Replacements in a minibinder against a HEPN domain-containing protein

The target is a HEPN domain-containing protein from Acinetobacter.

Target sequence: MSAQDVLTYCREMLSKPSSIEHMQSRNIVSRAYYFTYYECINHVEKRLGWDETTTKGGVHTRALSRLLDKTYADIQKQEDAALIYNRINNLKKLRVRADYKLDSNISRTTAEYCVAEAEKISFDLASL

Starting binder sequence: MSEREDVYAAARRKADRFLRRFGIRARDFSSATKDDLVDFLLILGFGRYMPYDELDEFISGLA

The predicted pose of the binder on its target:
């Protein structure tokens, strides 16, 4: 299963009506975040190799934080990476709501935002 | 005070003015409505500089 298959799945789920639309939207939000996470990991591994970060935190936080390493020669790219990190982190927070906060609301519009943002983040990562 | 904190403060003021212009007040909303407002600000692009937790705190603190 490739990262692109995850994004394709999200788009297919958005195109289908469902009687349990709130669960479908939550699943889409969760999968869109994992797409961005895998895209970030691919970028980091291609640029920085397999070395572990010194950043504390869980596996996702440590992996994402490597996007902030000062290995980019261009200061603009370092700043762009910081903004991308913030955008990925926002999707991570939405994923936590979707997966664990069943009392919270996750609308179809929010799911559409997450898929579109995930795709934009993938493009922006490629430009670093 | 960092440049990022100054940018965040400016974004927060813009979001506050935007919501007040439409008469939106946090005390009139349930928890689910607050989530919708956080998401609405994200969709509008305020999340570029304001992390999720700051947006959440901002919406919760509207009065």
């Amino acid at each position: 299963m490739s990262a692109q298959d995850v994004l394709t799945y999200c788009r297919e789920m958005l195109s289908k009506p469902s009687s349990i639309e709130h669960m479908q939207s939550r699943n889409i939000v969760s999968r869109a975040y994992y797409f961005t996470y895998y895209e970030c990991i691919n970028h980091v591994e291609k640029r920085l190799g397999w070395d572990e970060t010194t950043t504390k935190g869980g596996v996702h936080t440590r992996a994402l934080s490597r996007l902030l390493d000062k290995t980019y020669a261009d200061i603009q790219k370092q700043e762009d990476a910081a903004l991308i990190y913030n955008r990925i982190n926002n999707l991570k927070k939405l994923r936590v709501r979707a997966d664990y906060k069943l009392d919270s609301n996750i609308s179809r519009t929010t799911a559409e935002y997450c898929v579109a943002e995930a795709e934009k983040i993938s493009f922006d990562l490629a430009s670093l | 005070m960092s440049e990022r904190e100054d940018v965040y403060a400016a974004a927060r003021r813009k979001a506050d003015r935007f919501l007040r212009r439409f008469g939106i007040r946090a005390r009139d909303f349930s928890s689910a409505t607050k989530d919708d407002l956080v998401d609405f600000l994200l969709i509008l692009g305020f999340g570029r500089y304001m992390p999720y937790d700051e947006l959440d705190e901002f919406i919760s603190g509207l009065a």

All structures are predicted, and every binding outcome is computed from them rather than measured.

The first variant combines Asp35→Ile, Asp39→Ala and Ile43→Lys in the binder's second helix. Asp35 rests against target Arg97, Asp39 forms a salt bridge with Arg97 and a hydrogen bond with target Thr110, and Ile43 touches target Thr109 and Tyr113. Predicted binding is essentially unchanged, so the start remains the parent sequence. In a shifted pose, Ile35 meets target Arg97, Ser104 and Ile106, Ala39 meets target Leu94 and Thr110, and Lys43 still touches Tyr113. The new packing may offset the missing salt bridge.

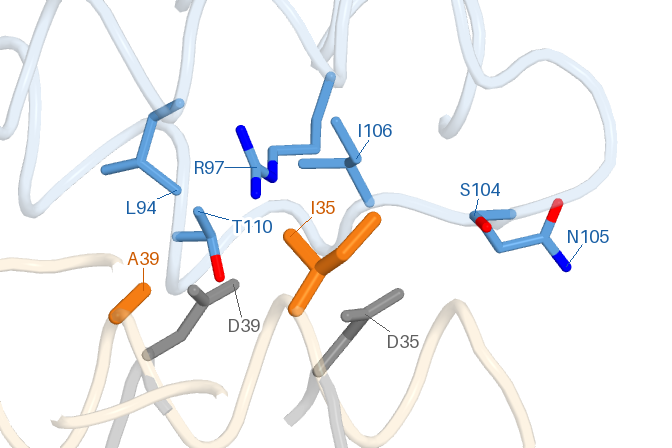
Asp35→Ile and Asp39→Ala near target Leu94, Arg97, Ser104 and Thr110, with old side chains gray, new ones orange and target residues blue. In every panel, a dashed line is a polar contact in that particular model; the discussion ignores those that don't recur across predictions.

Leu42→Arg replaces a second-helix residue that lies against target Asn90, Leu94 and Tyr113. The result is a large predicted loss. The binder cannot be placed reliably, probably because a long, charged side chain suits this partly nonpolar patch poorly.

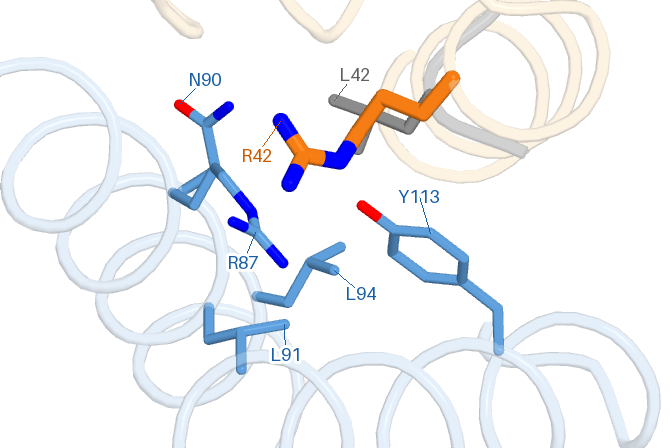
Leu42→Arg overlaid on the parent pose, near target Asn90, Leu94 and Tyr113.

Asp39→Thr exchanges the binder carboxylate that engages target Arg97 and Thr110. A loss is predicted, and the pose becomes uncertain. Removing the salt bridge is a plausible cause; alanine may have been tolerated here because it came with other replacements and a shifted pose.

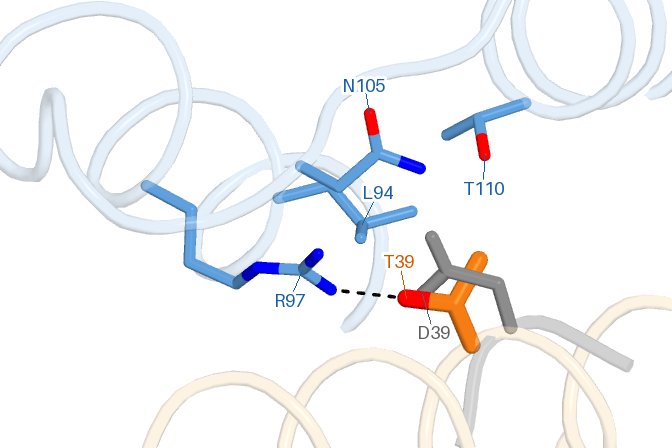
Asp39→Thr beside target Leu94, Arg97, Asn105 and Thr110.

Glu3→Ser and Asp6→Arg in the binder's first helix accompany Asp56→Glu in its third. None of the original residues touches the target consistently. The variant gives a predicted gain and becomes the parent sequence. Ser3 hydrogen-bonds to target Glu79, while Arg6 and Glu56 make no lasting contact. Hydrogen bonds also appear from binder Asp35 to target Ser104 and from the binder's Met50 backbone to target Asn90. These bonds may help, but no single replacement can be credited.

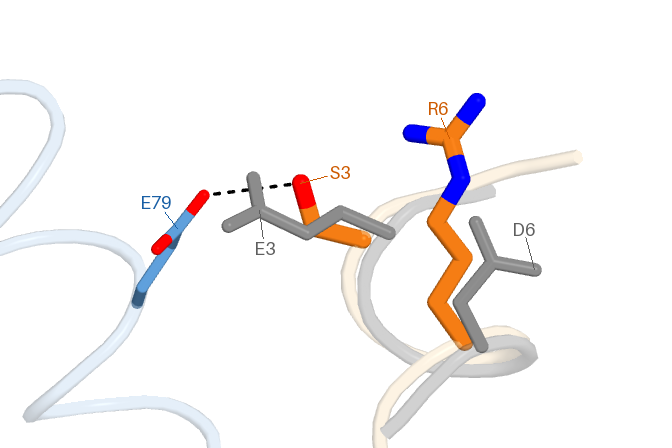
Glu3→Ser and Asp6→Arg with target Glu79, the previous binder overlaid on the new pose.

Pro51→Ser alters a binder loop residue that leans on target Asn86. The prediction is about level, and the replacement is not kept. Ser51 only grazes target Asn86 and Asn90, and binder Ser3 loses its hydrogen bond. The rigid proline ring appears dispensable.

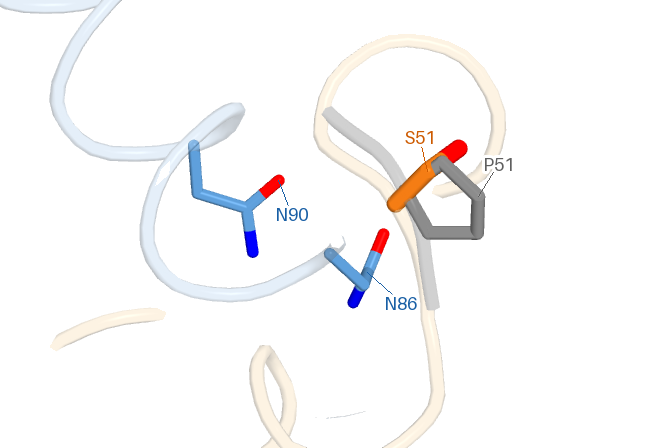
Pro51→Ser beside target Asn86 and Asn90.

Phe29→Met changes a binder loop residue with no persistent target contact. A predicted gain follows, and Met29 is carried forward. It too stays off the target. Binder Arg48 now touches target Arg87, while hydrogen bonds from binder Ser3, Gly47 and Met50 to target Glu79, Asn86 and Asn90, respectively, disappear. These contacts do not readily explain the gain.

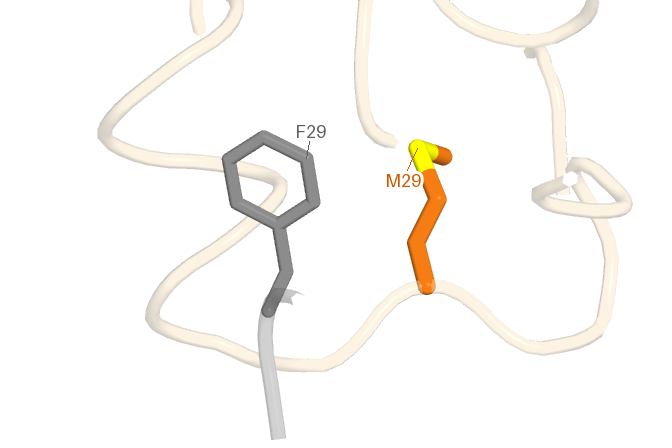
Phe29→Met, the previous binder overlaid on the new pose, with no target residue close enough to draw.

Asp35→Trp, Leu42→Asp and Pro51→Ser come together. In the parent sequence, Asp35 pairs with target Arg97, Leu42 occupies the patch around target Leu94, and Pro51 touches target Asn86. The predicted loss is large, with no dependable pose. Since Pro51→Ser alone was neutral earlier, the likelier causes are a carboxylate against nonpolar surface and the removal of Asp35's charge.

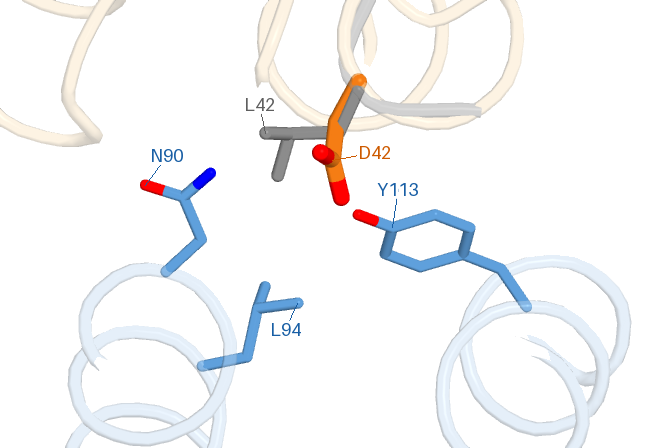
Leu42→Asp overlaid on the parent pose, near target Asn90, Leu94 and Tyr113.

Another variant carries Asp39→Asn, Ile43→Met and Tyr49→Gln. Asp39 engages target Arg97 and Thr110, Ile43 covers target Thr109 and Tyr113, and the loop residue Tyr49 touches target Leu83. Together they bring a large predicted loss. No clear binding mode emerges. Neutralizing the acid while altering hydrophobic contacts may remove too much support, though the effects cannot be separated.

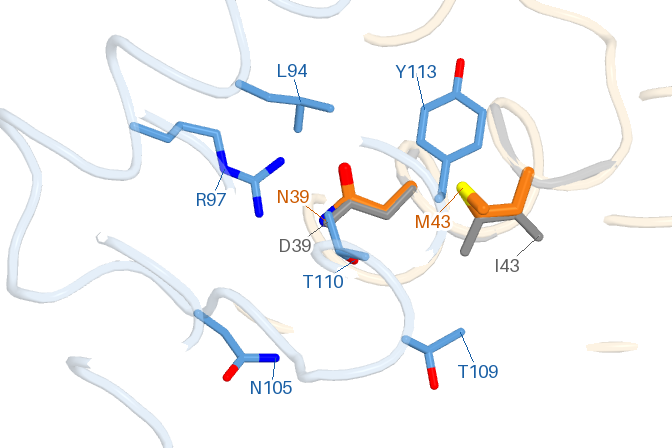
Ile43→Met and Asp39→Asn overlaid on the parent pose, near target Arg97, Thr109, Thr110 and Tyr113.

Asp35→Trp is next made alone, at a binder residue that both rests on target Arg97 and forms a salt bridge with it. It produces a predicted loss. Trp35 contacts target Arg97, Asp103 and Ser104, and the backbone of binder Arg48 loses a hydrogen bond to target Asn86. Broader packing apparently does not make up for the charge pair here.

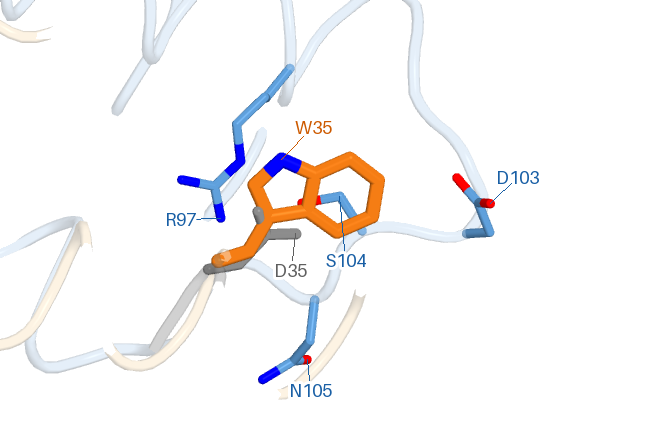
Asp35→Trp beside target Arg97, Asp103 and Ser104.

Asp36→His, Asp39→Ser and Gly47→Leu affect the binder's second helix and following loop. Asp36 hydrogen-bonds to target Asn105, Asp39 holds target Arg97 and Thr110, and the Gly47 backbone bonds to target Asn90. A large loss is predicted, and the binder's position is unresolved. The missing acids could be responsible, as could leucine restricting a loop shape that glycine permits.

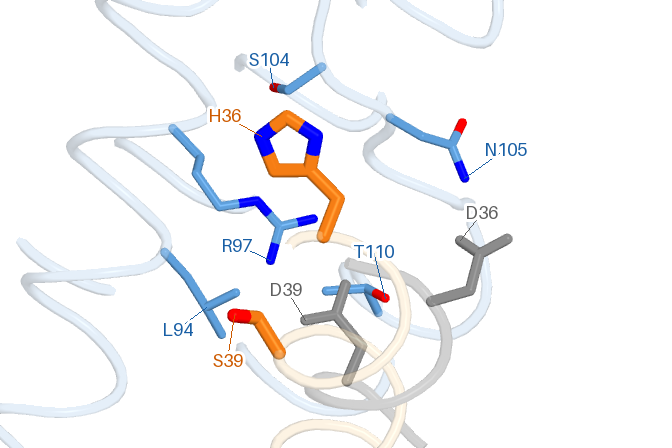
Asp39→Ser and Asp36→His overlaid on the parent pose, near target Arg97, Asn105 and Thr110.

Leu42→Val shortens the binder side chain facing target Asn90, Leu94 and Tyr113. This gives a large predicted loss and no reliable pose. Hydrophobicity alone seems insufficient: valine has less reach, and its branching next to the backbone is less favorable in a helix.

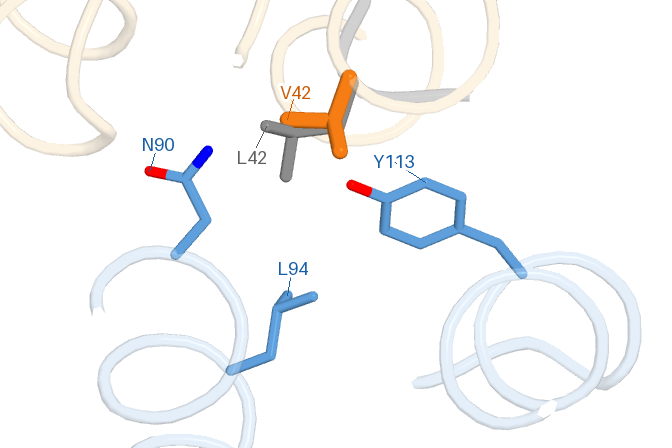
Leu42→Val overlaid on the parent pose, near target Asn90, Leu94 and Tyr113.

Asp53→Ala, in the binder's third helix, replaces the salt-bridge partner of target Lys93. The variant shows a large predicted loss. Ala53 makes no sustained contact, and binder Arg48 and Tyr49 lose their contacts with target Asn86 and Leu83, respectively. The charge pair probably anchors this side of the interface.

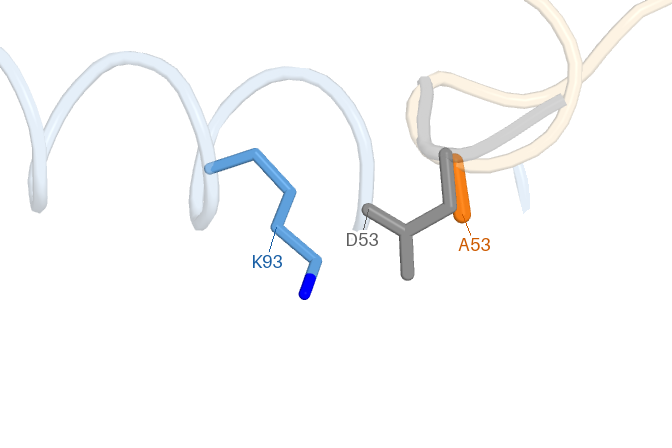
Asp53→Ala beside target Lys93.

Phe22→Arg changes a first-helix binder residue that has no regular contact with the target. The outcome is a predicted gain, and Arg22 joins the parent sequence. It finds no steady target partner either, while the binder's Arg48 backbone bond to target Asn86 and Tyr49 contact with target Leu83 lapse. The contacts leave the gain unexplained; an effect on the binder's own fold is possible.

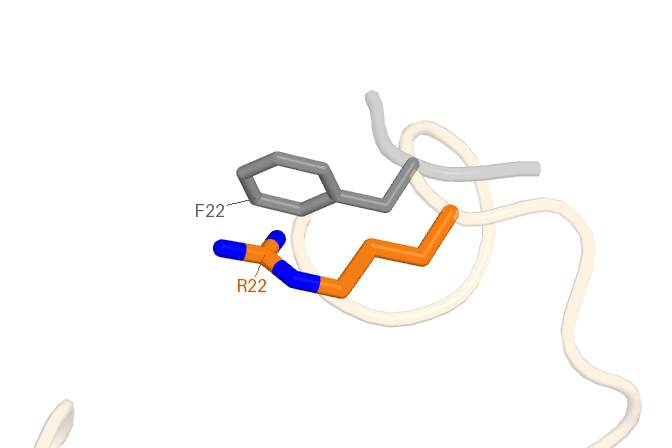
Phe22→Arg, with no target residue close enough to draw.

Arg48→Asn replaces a binder loop residue lying against target Arg87, close to its like charge. The predicted loss is large. Asn48 hydrogen-bonds to target Asn89 and the pose shifts, so that binder Asp35 no longer rests on target Arg97, nor binder Leu42 on target Asn90. Packing between the arginines may help position the binder despite their repulsion.

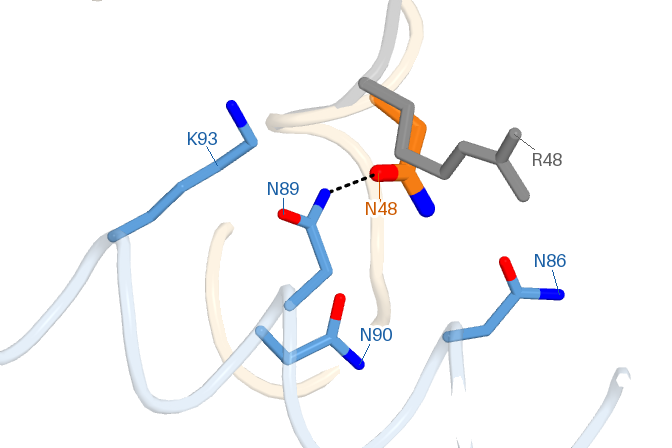
Arg48→Asn near target Asn86, Asn89, Asn90 and Lys93, the previous binder overlaid on the new pose.

Asp35→Gly, Leu42→Tyr and Ile43→Val all fall in the binder's second helix. Asp35 now forms salt bridges with target Arg97 and Lys101 and a hydrogen bond with target Ser104, while Leu42 and Ile43 sit around target Tyr113. The combination yields a large predicted loss, without a trustworthy pose. Glycine gives up the side-chain bonds, tyrosine may be too bulky and valine may pack less fully, but no cause is isolated.

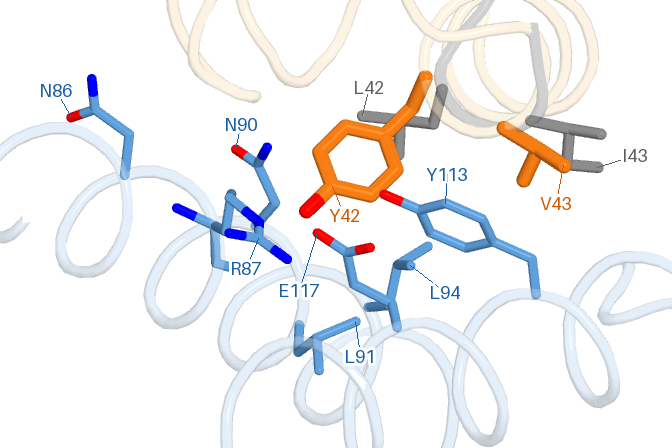
Ile43→Val and Leu42→Tyr overlaid on the parent pose, near target Asn90, Leu94 and Tyr113.

Asp39→Asn and Leu42→Ile are combined with Tyr52→Asp. Asp39 pairs with target Arg97, and Leu42 contacts target Asn90, Leu94 and Tyr113. Tyr52, in the binder's third helix, lies across target Asn90, Lys93 and Leu94 and hydrogen-bonds to Arg97. A large predicted loss results. In a shifted pose, Asn39 hydrogen-bonds to target Arg97, Ile42 moves onto target Lys93, Leu94 and Arg97, and Asp52 forms salt bridges with Lys93 and Arg97. The new charge pairs apparently cannot compensate for the lost aromatic packing and the salt bridges that binder residues 35 and 39 made with Arg97.

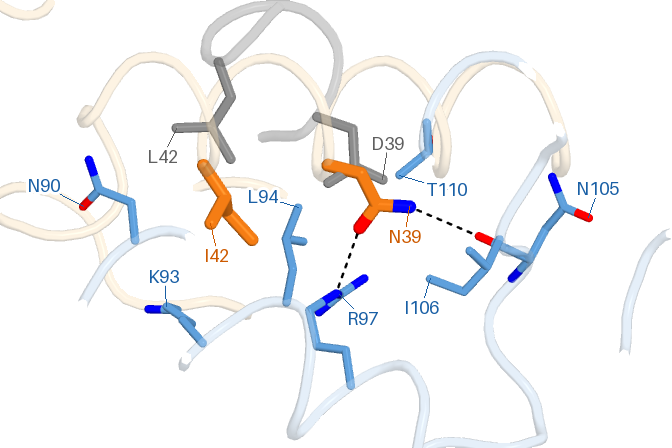
Asp39→Asn and Leu42→Ile near target Lys93, Leu94, Arg97 and Thr110.

The best design overall carries Glu3→Ser, Asp6→Arg, Phe22→Arg, Phe29→Met and Asp56→Glu. It shows a large predicted gain over the start and has a confidently modelled interface.

Final binder sequence: MSSRERVYAAARRKADRFLRRRGIRARDMSSATKDDLVDFLLILGFGRYMPYDELEEFISGLA

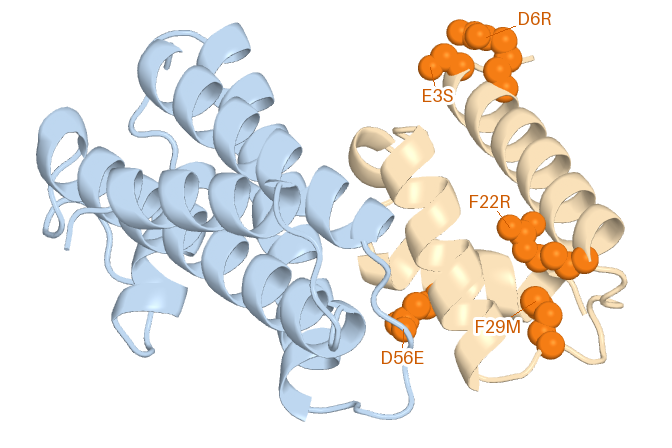
The final complex, with the target pale blue, the binder pale orange and side chains that differ from the start as orange spheres.

The predictions favor a binder with a closely fitted hydrophobic center flanked by acids. At the center, binder Leu42 meets target Asn90, Leu94 and Tyr113, and every variant replacing it shows a large predicted loss. Binder Ile43 and Tyr52 extend this packing, although neither is varied alone. Aspartate is favored at binder position 35, facing target Arg97 and Lys101, at 39, facing target Arg97 and Thr110, and at 53, facing target Lys93. In the binder's loop, Arg48 is preferred to asparagine, Gly47 supplies a backbone hydrogen bond, and position 51 accepts serine. The changes to avoid are charging or shortening residue 42, removing any of these aspartates on its own, and giving up the Arg48 packing. The predicted gains come from replacements outside this core that leave its residues in place.